Tuning an antibody against a Bacteroidota four helix bundle protein

The target is a four helix bundle protein from Bacteroidota, possibly a single domain of it: MEKRYDLEERLVQFAGESIKFCNSLGNTFAENHLKGQLIRSACGACLNYGEAQGAESKKDFAHKNGIVLKELKESRSTLKILAYSEFGDVKLRDVLLCETEELCAIFGRIITSARKNLGQ

The starting binder is an antibody Fv, a pair of heavy-chain and light-chain variable domains: VH: QVQLVQSGAEVKKPGSSVKVSCKASGGTFSDYSISWVRQAPGQGLEYLGWISGSSGTTKYNEKFKGRVTITADKSTSTAYMELSSLRSEDTAVYYCARFYFGLFYSEKSFYYWGQGTMVTVSS VL: DVVMTQSPLSLPVTLGQPASISCRSSQSLDKSYYKKFFYWFQQRPGQSPRRLIYKVSNRDSGVPDRFSGSGSGTDFTLKISRVEAEDVGVYYCMQFLPGPSTFGQGTKLEIK

The predicted pose of the binder on its target:
Amino acid sequence: MEKRYDLEERLVQFAGESIKFCNSLGNTFAENHLKGQLIRSACGACLNYGEAQGAESKKDFAHKNGIVLKELKESRSTLKILAYSEFGDVKLRDVLLCETEELCAIFGRIITSARKNLGQ
Amino acid sequence: QVQLVQSGAEVKKPGSSVKVSCKASGGTFSDYSISWVRQAPGQGLEYLGWISGSSGTTKYNEKFKGRVTITADKSTSTAYMELSSLRSEDTAVYYCARFYFGLFYSEKSFYYWGQGTMVTVSS
Amino acid sequence: DVVMTQSPLSLPVTLGQPASISCRSSQSLDKSYYKKFFYWFQQRPGQSPRRLIYKVSNRDSGVPDRFSGSGSGTDFTLKISRVEAEDVGVYYCMQFLPGPSTFGQGTKLEIK
């Protein structure tokens, strides 16, 4: 039977690949700003997920995973802005955008499930 | 146990549409994605596109954009591929295959394939 | 689009002899994780594709150790150290990333 993949490792890889993607950006003010935003939010998702694993209650778990989802949505928005601005490697950007959609869906389900367990 | 079971063979007239189903069992449908690939008689494999069971994201081979639509029904764990404006060159076996998009998960991808669905387009 | 070009397209081999199949991509797959989604498939007549190799060089469980994959950049190779009768079929390379996913044209392996 198949086992679920380590979600923390998946978030680490997303952050790492986002950093590598940023190597394809130029040095305009806009590109430097957007790379800083992408790195912060992608790394933030990974780090906040680590904190969520230490949650002390179901309510705390839902809240902390809400922060992870917020960071993933910021990453997605930043990548969309990079796409509209035609910055960076097109194919790698598309892969990262698809991965952010997958991760956002995963964490949306985690939060929805956690809230049902709270009677919401 | 993972299985992909496709709908039966179809004979279609030019200009019509065909919708092939791929029912997945084993695991949770929201954890993976379904790709569609075709093979004309005596020819090689040709990629059509995919749909995520998780996000509903779709991607298409641009060659088929405008004629192919890929959908999924999570409640039945079934993906669908619809090809419109059929031509004789669309005669092929159509396969679904399971994959995982995640950057780690390449070893689980394209291991499980449906049995194929023969679609014949003739007047 | 990445074009995957296989050679040879037809490969007659004497039983017990080695076989080598080349797959060349139109652009390098050394970026990021593209090689992680590079595959070799075997297809026997009337059957679905069977995955042999994932991530360029990793053999699937149940695939004989006479099969090996290697490569980087634009050049990838599938080798069979000693061809057996059961190896008859068509072999395809595939890249899944970058999109759209593409296959090589196929190499038909036959026993002469």
């Amino acid at each position: 039977m198949e086992k679920r993949y380590d979600l923390e490792e998946r978030l680490v890889q997303f952050a790492g690949e986002s950093i590598k993607f940023c190597n394809s950006l130029g040095n305009t003010f806009a590109e430097n700003h957007l790379k800083g935003q992408l790195i912060r939010s992608a790394c933030g998702a990974c780090l906040n997920y680590g904190e969520a694993q230490g949650a002390e209650s179901k309510k705390d778990f839902a809240h902390k995973n809400g922060i992870v989802l917020k960071e993933l949505k910021e990453s997605r928005s930043t990548l969309k802005i990079l796409a509209y601005s035609e910055f960076g490697d097109v194919k790698l950007r598309d892969v990262l955008l698809c991965e952010t959609e997958e991760l956002c869906a995963i964490f949306g389900r985690i939060i929805t499930s956690a809230r049902k367990n709270l009677g919401q | 146990q993972v299985q992909l079971v496709q709908s039966g063979a179809e004979v279609k007239k030019p200009g019509s549409s065909v919708k092939v189903s791929c029912k997945a069992s084993g695991g949770t449908f929201s954890d993976y994605s379904i790709s569609w690939v075709r093979q004309a008689p005596g020819q090689g494999l040709e990629y059509l596109g995919w749909i995520s069971g998780s996000s509903g994201t779709t991607k298409y081979n641009e060659k088929f954009k405008g004629r192919v639509t890929i959908t999924a029904d999570k409640s039945t764990s079934t993906a669908y591929m619809e090809l419109s404006s059929l031509r004789s060159e669309d005669t092929a076996v159509y396969y679904c295959a399971r994959f995982y998009f995640g950057l780690f998960y390449s070893e689980k991808s394209f291991y499980y394939w449906g049995q194929g669905t023969m679609v014949t387009v003739s007047s | 689009d990445v074009v995957m070009t296989q050679s040879p397209l037809s490969l007659p081999v004497t039983l017990g002899q080695p076989a080598s199949i080349s797959c060349r991509s139109s652009q390098s797959l050394d970026k990021s994780y593209y090689k992680k989604f590079f595959y070799w498939f075997q297809q026997r007549p009337g059957q679905s594709p069977r995955r042999l190799i994932y991530k360029v060089s990793n053999r699937d469980s149940g695939v004989p150790d006479r099969f090996s994959g290697s490569g980087s950049g634009t050049d990838f190779t599938l080798k069979i150290s000693r061809v057996e009768a059961e190896d008859v079929g068509v072999y395809y390379c595939m890249q899944f990333l970058p999109g759209p996913s593409t296959f090589g044209q196929g190499t038909k392996l036959e026993i002469k």

The site is a helical, glutamate-rich surface, together with the target's N-terminal tail. The third heavy-chain loop stretches from that tail to target Val95, Cys98 and Glu102, the second sits beside target Glu102 and Arg109, and the light chain covers target Leu92. Numbering runs sequentially along each chain, without an antibody scheme. All structures and binding effects here are computed, and none has been measured. Each mutant is built on and compared with the current lead, initially the starting antibody.

1. Heavy-chain Phe101→Leu and Leu103→Pro alter the third loop, where Phe101 lies against target Cys98, Glu99 and Glu102, and Leu103 against target Glu17 and Val95. Predicted binding is reduced. Leu101 reaches only Glu102, while Pro103 meets target Gln13. Lost packing is a plausible cause, though either substitution could be responsible.

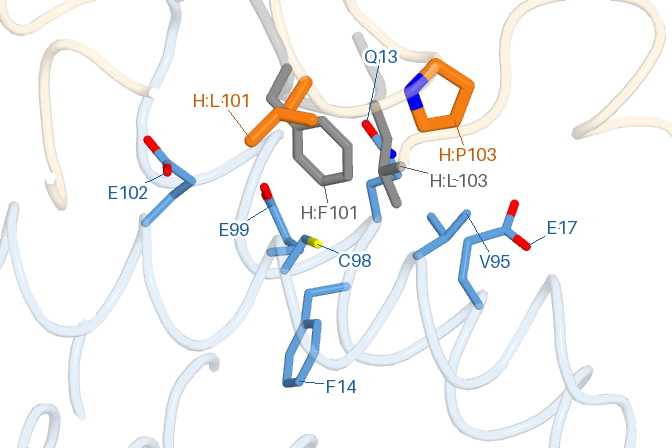
Heavy-chain Phe101→Leu and Leu103→Pro, with old side chains gray, new ones orange, and target residues including Gln13, Cys98 and Glu102 blue. Here and below, any dashes link polar atoms that lie close in one sampled model; only those that persist from model to model count as bonds in the text.

2. Heavy-chain Phe101→Leu now joins light-chain Lys36→Tyr, which replaces a lysine with no persistent target contact. Predicted affinity is far lower. The antibody cannot be placed reliably on the target, so there are no new contacts to interpret.

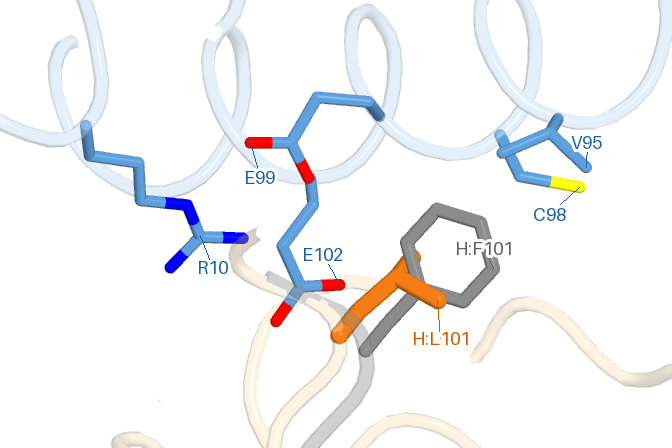
Heavy-chain Phe101→Leu beside target Arg10, Cys98, Glu99 and Glu102.

3. Heavy-chain Asp31→Pro removes a salt-bridge partner of target Arg4, and heavy-chain Leu103→Met lengthens the side chain at target Glu17 and Val95. This mutant underperforms badly in silico. Its binding geometry is uncertain, but proline cannot replace the charge pair and may distort the first loop.

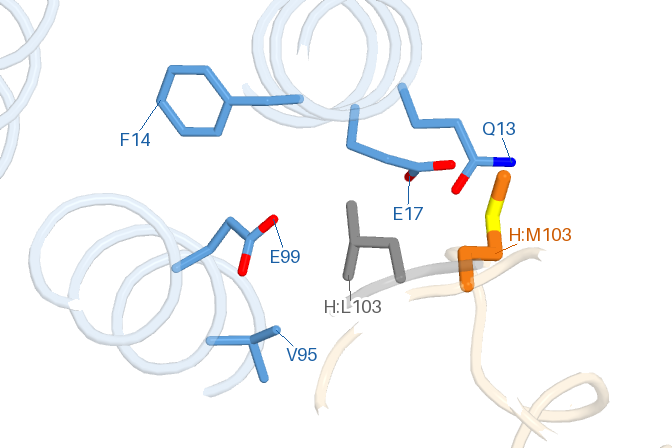
Heavy-chain Leu103→Met, overlaid on the lead's pose near target Gln13, Glu17 and Val95.

4. Heavy-chain Phe101→Ile comes with heavy-chain Lys108→Arg. The lysine forms a salt bridge with target Glu2, rests on Tyr5 and hydrogen-bonds to the Lys3 backbone. Predicted binding is essentially unchanged, and the lead stays. Arg108 keeps the salt bridge, and Ile101 touches both target Cys98 and Glu102, suggesting that a ring is dispensable if that packing survives.

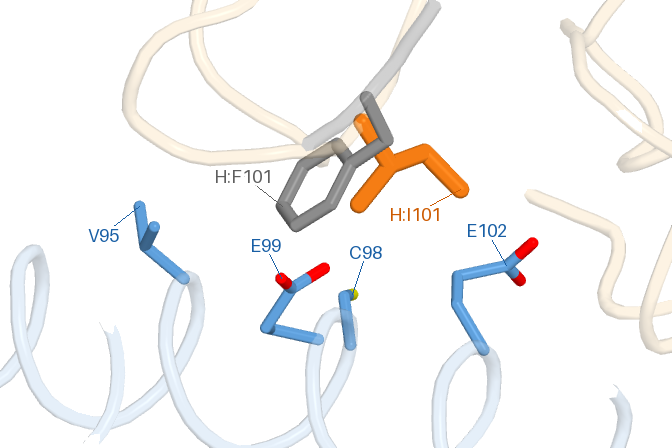
Heavy-chain Phe101→Ile beside target Val95, Cys98, Glu99 and Glu102.

5. Heavy-chain Phe101→Leu is paired with heavy-chain Lys108→Gln, neutralizing the partner of target Glu2. Predicted affinity is lower. Gln108 only grazes target Met1 and Lys3, and Leu101 again misses target Cys98. That gap may be what separates leucine from isoleucine here.

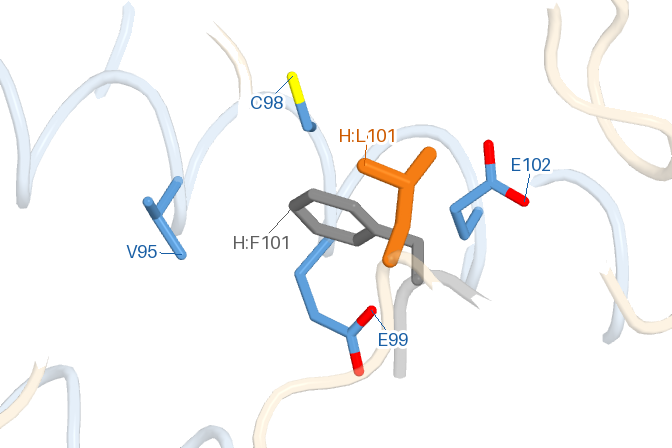
Heavy-chain Phe101→Leu facing target Val95, Cys98, Glu99 and Glu102.

6. Light-chain Leu97→Ile reshapes a contact with target Val95, alongside heavy-chain Phe101→Leu. Predicted binding is sharply reduced, and no dependable complex emerges. Every mutant with Leu101 has fallen behind, which casts suspicion on it without isolating its effect.

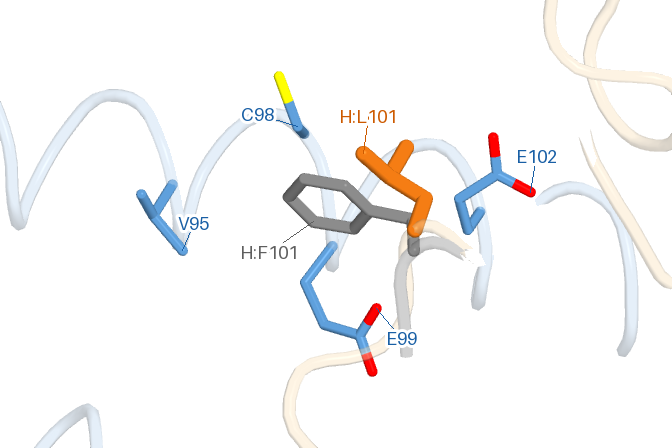
Heavy-chain Phe101→Leu with target Val95, Cys98, Glu99 and Glu102.

7. Heavy-chain Ser55→Asp replaces a serine that nestles against target Glu101 and hydrogen-bonds to Glu102, while heavy-chain Leu103→Phe adds bulk near target Glu17 and Val95. The result is a much lower predicted affinity. The pose is unresolved, but an aspartate beside two glutamates would probably be repelled.

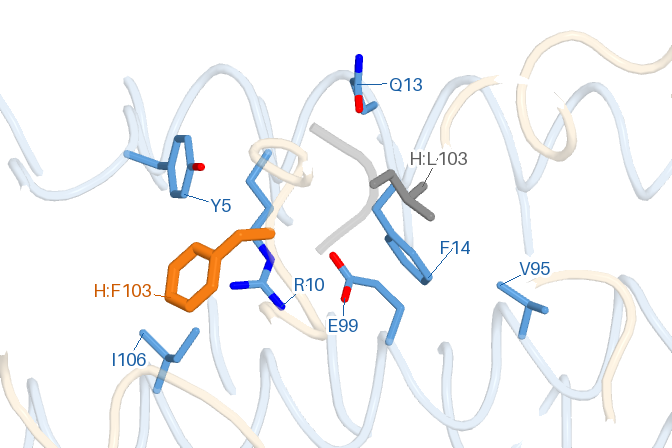
Heavy-chain Leu103→Phe, overlaid on the lead's pose near target Gln13, Phe14 and Val95.

8. Heavy-chain Glu107→Asp shortens a residue that just brushes target Tyr5, and light-chain Leu97→Ile returns at target Val95. In silico, the pair underperforms by a wide margin, with no trustworthy contacts to explain why. Both Ile97 mutants fare poorly, so leucine's shape may matter.

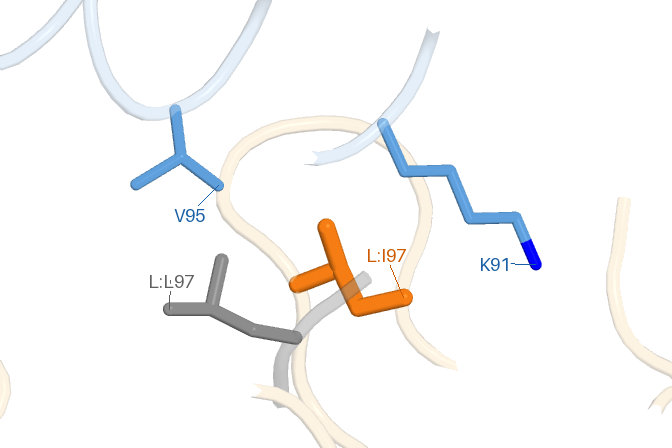
Light-chain Leu97→Ile beside target Lys91 and Val95.

9. Heavy-chain Ser52→Gly and Ser55→Asn replace serines that each hydrogen-bond to target Glu102. Predicted binding is greatly reduced. The mutant finds no convincing placement, perhaps because small hydroxyl groups hold that carboxylate in a way neither glycine nor a longer amide can.

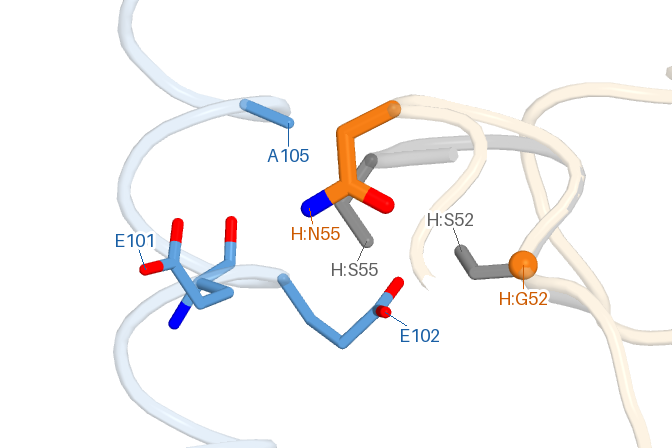
Heavy-chain Ser52→Gly and Ser55→Asn, overlaid on the lead's pose near target Glu101, Glu102 and Ala105.

10. Heavy-chain Ser54→Asn changes a hydrogen-bond partner of target Arg109, and heavy-chain Thr57→Tyr enlarges a residue skimming target Glu101 and Glu102. Predicted affinity is far lower. Crowding around the second loop is possible, though the modelled complex is too uncertain to show it.

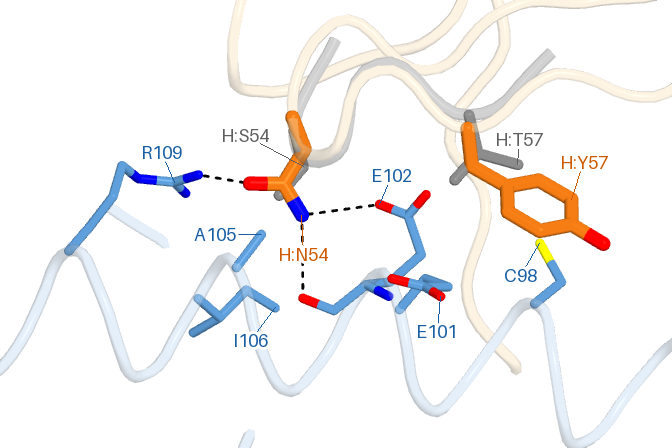
Heavy-chain Ser54→Asn and Thr57→Tyr near target Glu101, Glu102 and Arg109.

11. Heavy-chain Asp31→Arg reverses the charge facing target Arg4, while heavy-chain Phe104→Tyr adds a hydroxyl to the ring lying on target Glu9 and Gln13. The mutant strongly underperforms in silico and lacks a well-defined pose. Repulsion between arginines or an awkwardly buried hydroxyl could contribute.

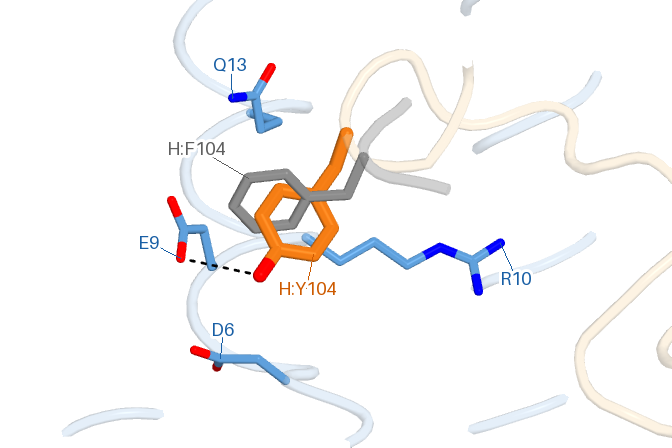
Heavy-chain Phe104→Tyr beside target Asp6, Glu9, Arg10 and Gln13.

12. Heavy-chain Trp50→Met removes the ring covering target Cys98, and heavy-chain Thr57→Arg puts a positive charge near target Glu101 and Glu102. Predicted binding is severely reduced, leaving the geometry in doubt. Any charge attraction may be outweighed by arginine's bulk or the loss of tryptophan's broad surface.

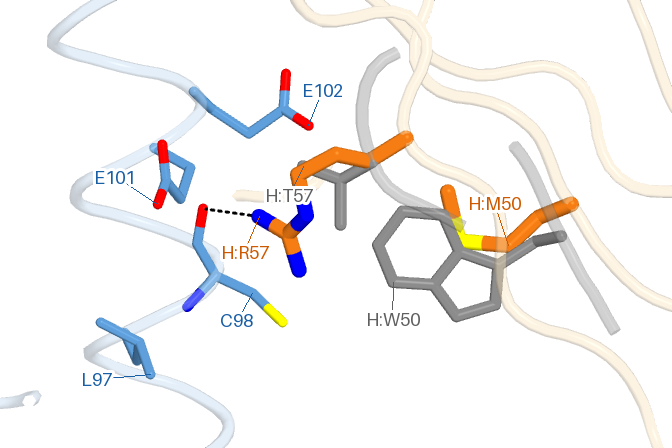
Heavy-chain Trp50→Met and Thr57→Arg near target Cys98, Glu101 and Glu102.

13. Heavy-chain Lys108→Tyr exchanges the salt-bridge partner of target Glu2 for a ring, and light-chain Lys36→His changes a residue without steady contacts. Predicted affinity is lower. Tyr108 lies along target Met1, Glu2 and Lys3, heavy-chain Tyr111 and Tyr112 also reach Met1, and His36 remains unengaged. Extra contact with the possibly flexible tail seems to buy little.

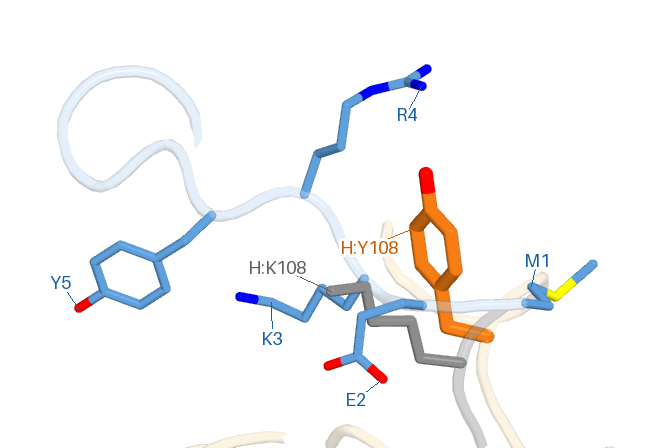
Heavy-chain Lys108→Tyr beside target Met1 through Tyr5.

14. Heavy-chain Ser54→Trp puts a large ring where serine bonds to target Arg109, and light-chain Ser32→Arg replaces a residue with no consistent contact. Predicted binding is much reduced. No reliable pose is available, but tryptophan may simply be too large for this spot.

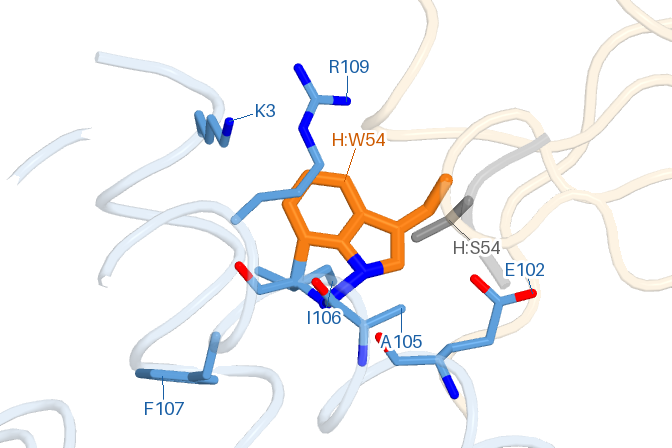
Heavy-chain Ser54→Trp near target Glu102, Ala105, Ile106 and Arg109.

15. Heavy-chain Ser54→Val and Lys108→Ile swap the polar partners of target Arg109 and Glu2 for branched hydrophobic residues. Predicted affinity is far higher, and this mutant becomes the current lead. Val54 fits against target Glu102 and Ile106, Ile108 rests on target Lys3, and the backbone of heavy-chain Ser30 picks up a hydrogen bond to Arg109. Valine may offer a compact nonpolar fit that asparagine and tryptophan do not, although the two substitutions' effects cannot be separated.

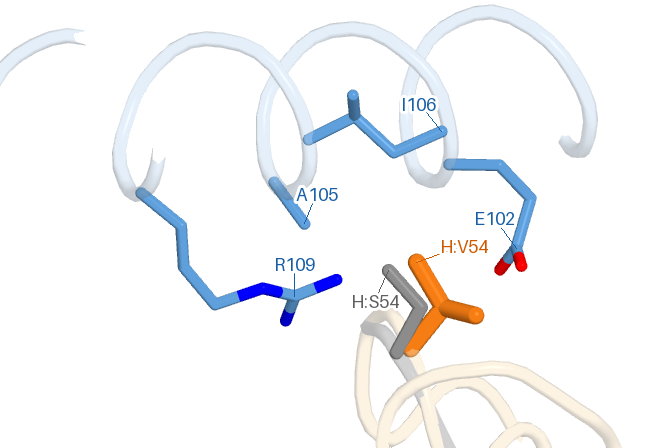
Heavy-chain Ser54→Val near target Glu102, Ala105, Ile106 and Arg109.

16. Heavy-chain Thr58→Val and Leu103→Pro are added to this lead, in which Thr58 has no stable contact and Leu103 touches target Gln13 and Glu17. Predicted binding is improved, and both carry forward. Val58 stays out of contact, while Pro103 meets target Arg10 and Gln13, and heavy-chain Phe104 also gains Arg10. Light-chain Gln27 and Lys36 reach target Lys91 and Gln13, respectively. In exchange, heavy-chain Val54 loses target Ile106, and light-chain Lys31 and Ser32 release target Asp89 and Glu17. Proline may stiffen the loop usefully, an effect that Leu101 could have masked in the first mutant, but Val58 or the new background may also matter.

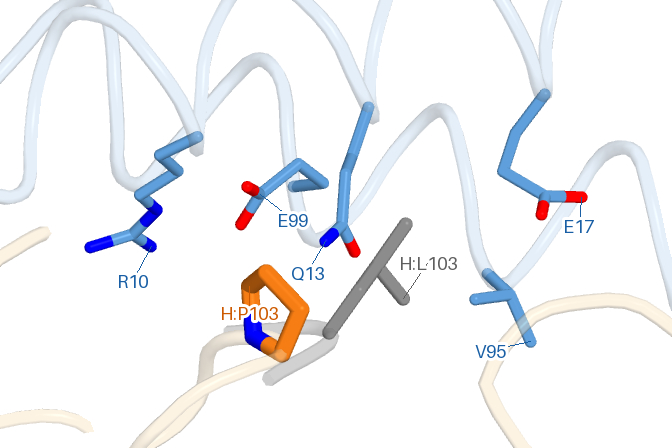
Heavy-chain Leu103→Pro beside target Arg10, Gln13 and Glu17.

17. Heavy-chain Phe104→Gly and Tyr105→Pro remove neighboring rings. In the current lead, Phe104 spans target Glu9, Arg10 and Gln13, while Tyr105 leans on and hydrogen-bonds to target Glu2. This mutant underperforms heavily in silico and is set aside. The antibody shifts to a different pose, with both new residues making only glancing contact around target Arg10 and Glu102. One or both rings probably anchor the loop.

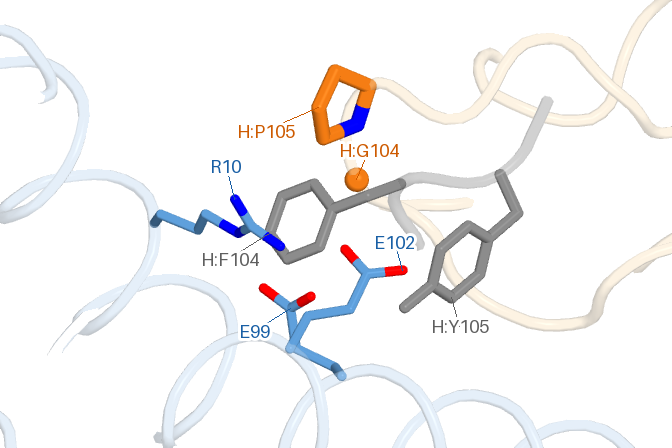
Heavy-chain Phe104→Gly and Tyr105→Pro near target Arg10, Glu99 and Glu102, with the lead overlaid on the mutant's pose.

The best design is mutant 16, carrying heavy-chain Ser54→Val, Thr58→Val, Leu103→Pro and Lys108→Ile. Its interface is modelled with confidence, and its predicted affinity is far higher than the starting antibody's.

Its sequence is: VH: QVQLVQSGAEVKKPGSSVKVSCKASGGTFSDYSISWVRQAPGQGLEYLGWISGVSGTVKYNEKFKGRVTITADKSTSTAYMELSSLRSEDTAVYYCARFYFGPFYSEISFYYWGQGTMVTVSS VL: DVVMTQSPLSLPVTLGQPASISCRSSQSLDKSYYKKFFYWFQQRPGQSPRRLIYKVSNRDSGVPDRFSGSGSGTDFTLKISRVEAEDVGVYYCMQFLPGPSTFGQGTKLEIK

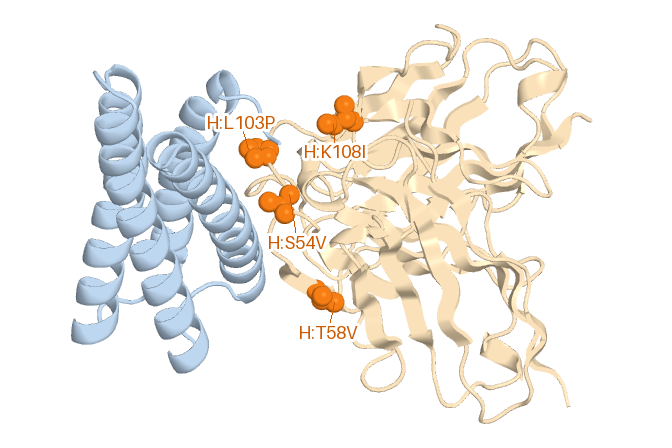
The final complex, with the target pale blue, the antibody pale orange and side chains that differ from the start as orange spheres.

Despite this target's many charges, the predictions favor well-fitted nonpolar packing supported by hydrogen bonds. Heavy-chain Trp50 and Phe101 cover target Cys98, with isoleucine apparently tolerated at 101. Heavy-chain Pro103 and aromatic Phe104 lie against target Arg10 and Gln13, and heavy-chain Tyr105 holds target Glu2. Light-chain Tyr33 and Leu97 cover target Val95.

Around target Glu102, the predictions favor small residues: serines at heavy-chain 52 and 55, and valine at 54, which arrives together with isoleucine at 108. Target Arg109 is met by backbone hydrogen bonds and acidic heavy-chain Asp31, whereas the original salt bridge from heavy-chain 108 appears expendable.

Because every substitution has a partner, the warnings are tentative. In the heavy chain, the predictions argue against leucine at 101, an acid at 55, bulky residues at 54 or 57, losing the acid at 31, and stripping the rings from 50, 104 and 105. In the light chain, they favor keeping leucine over isoleucine at 97.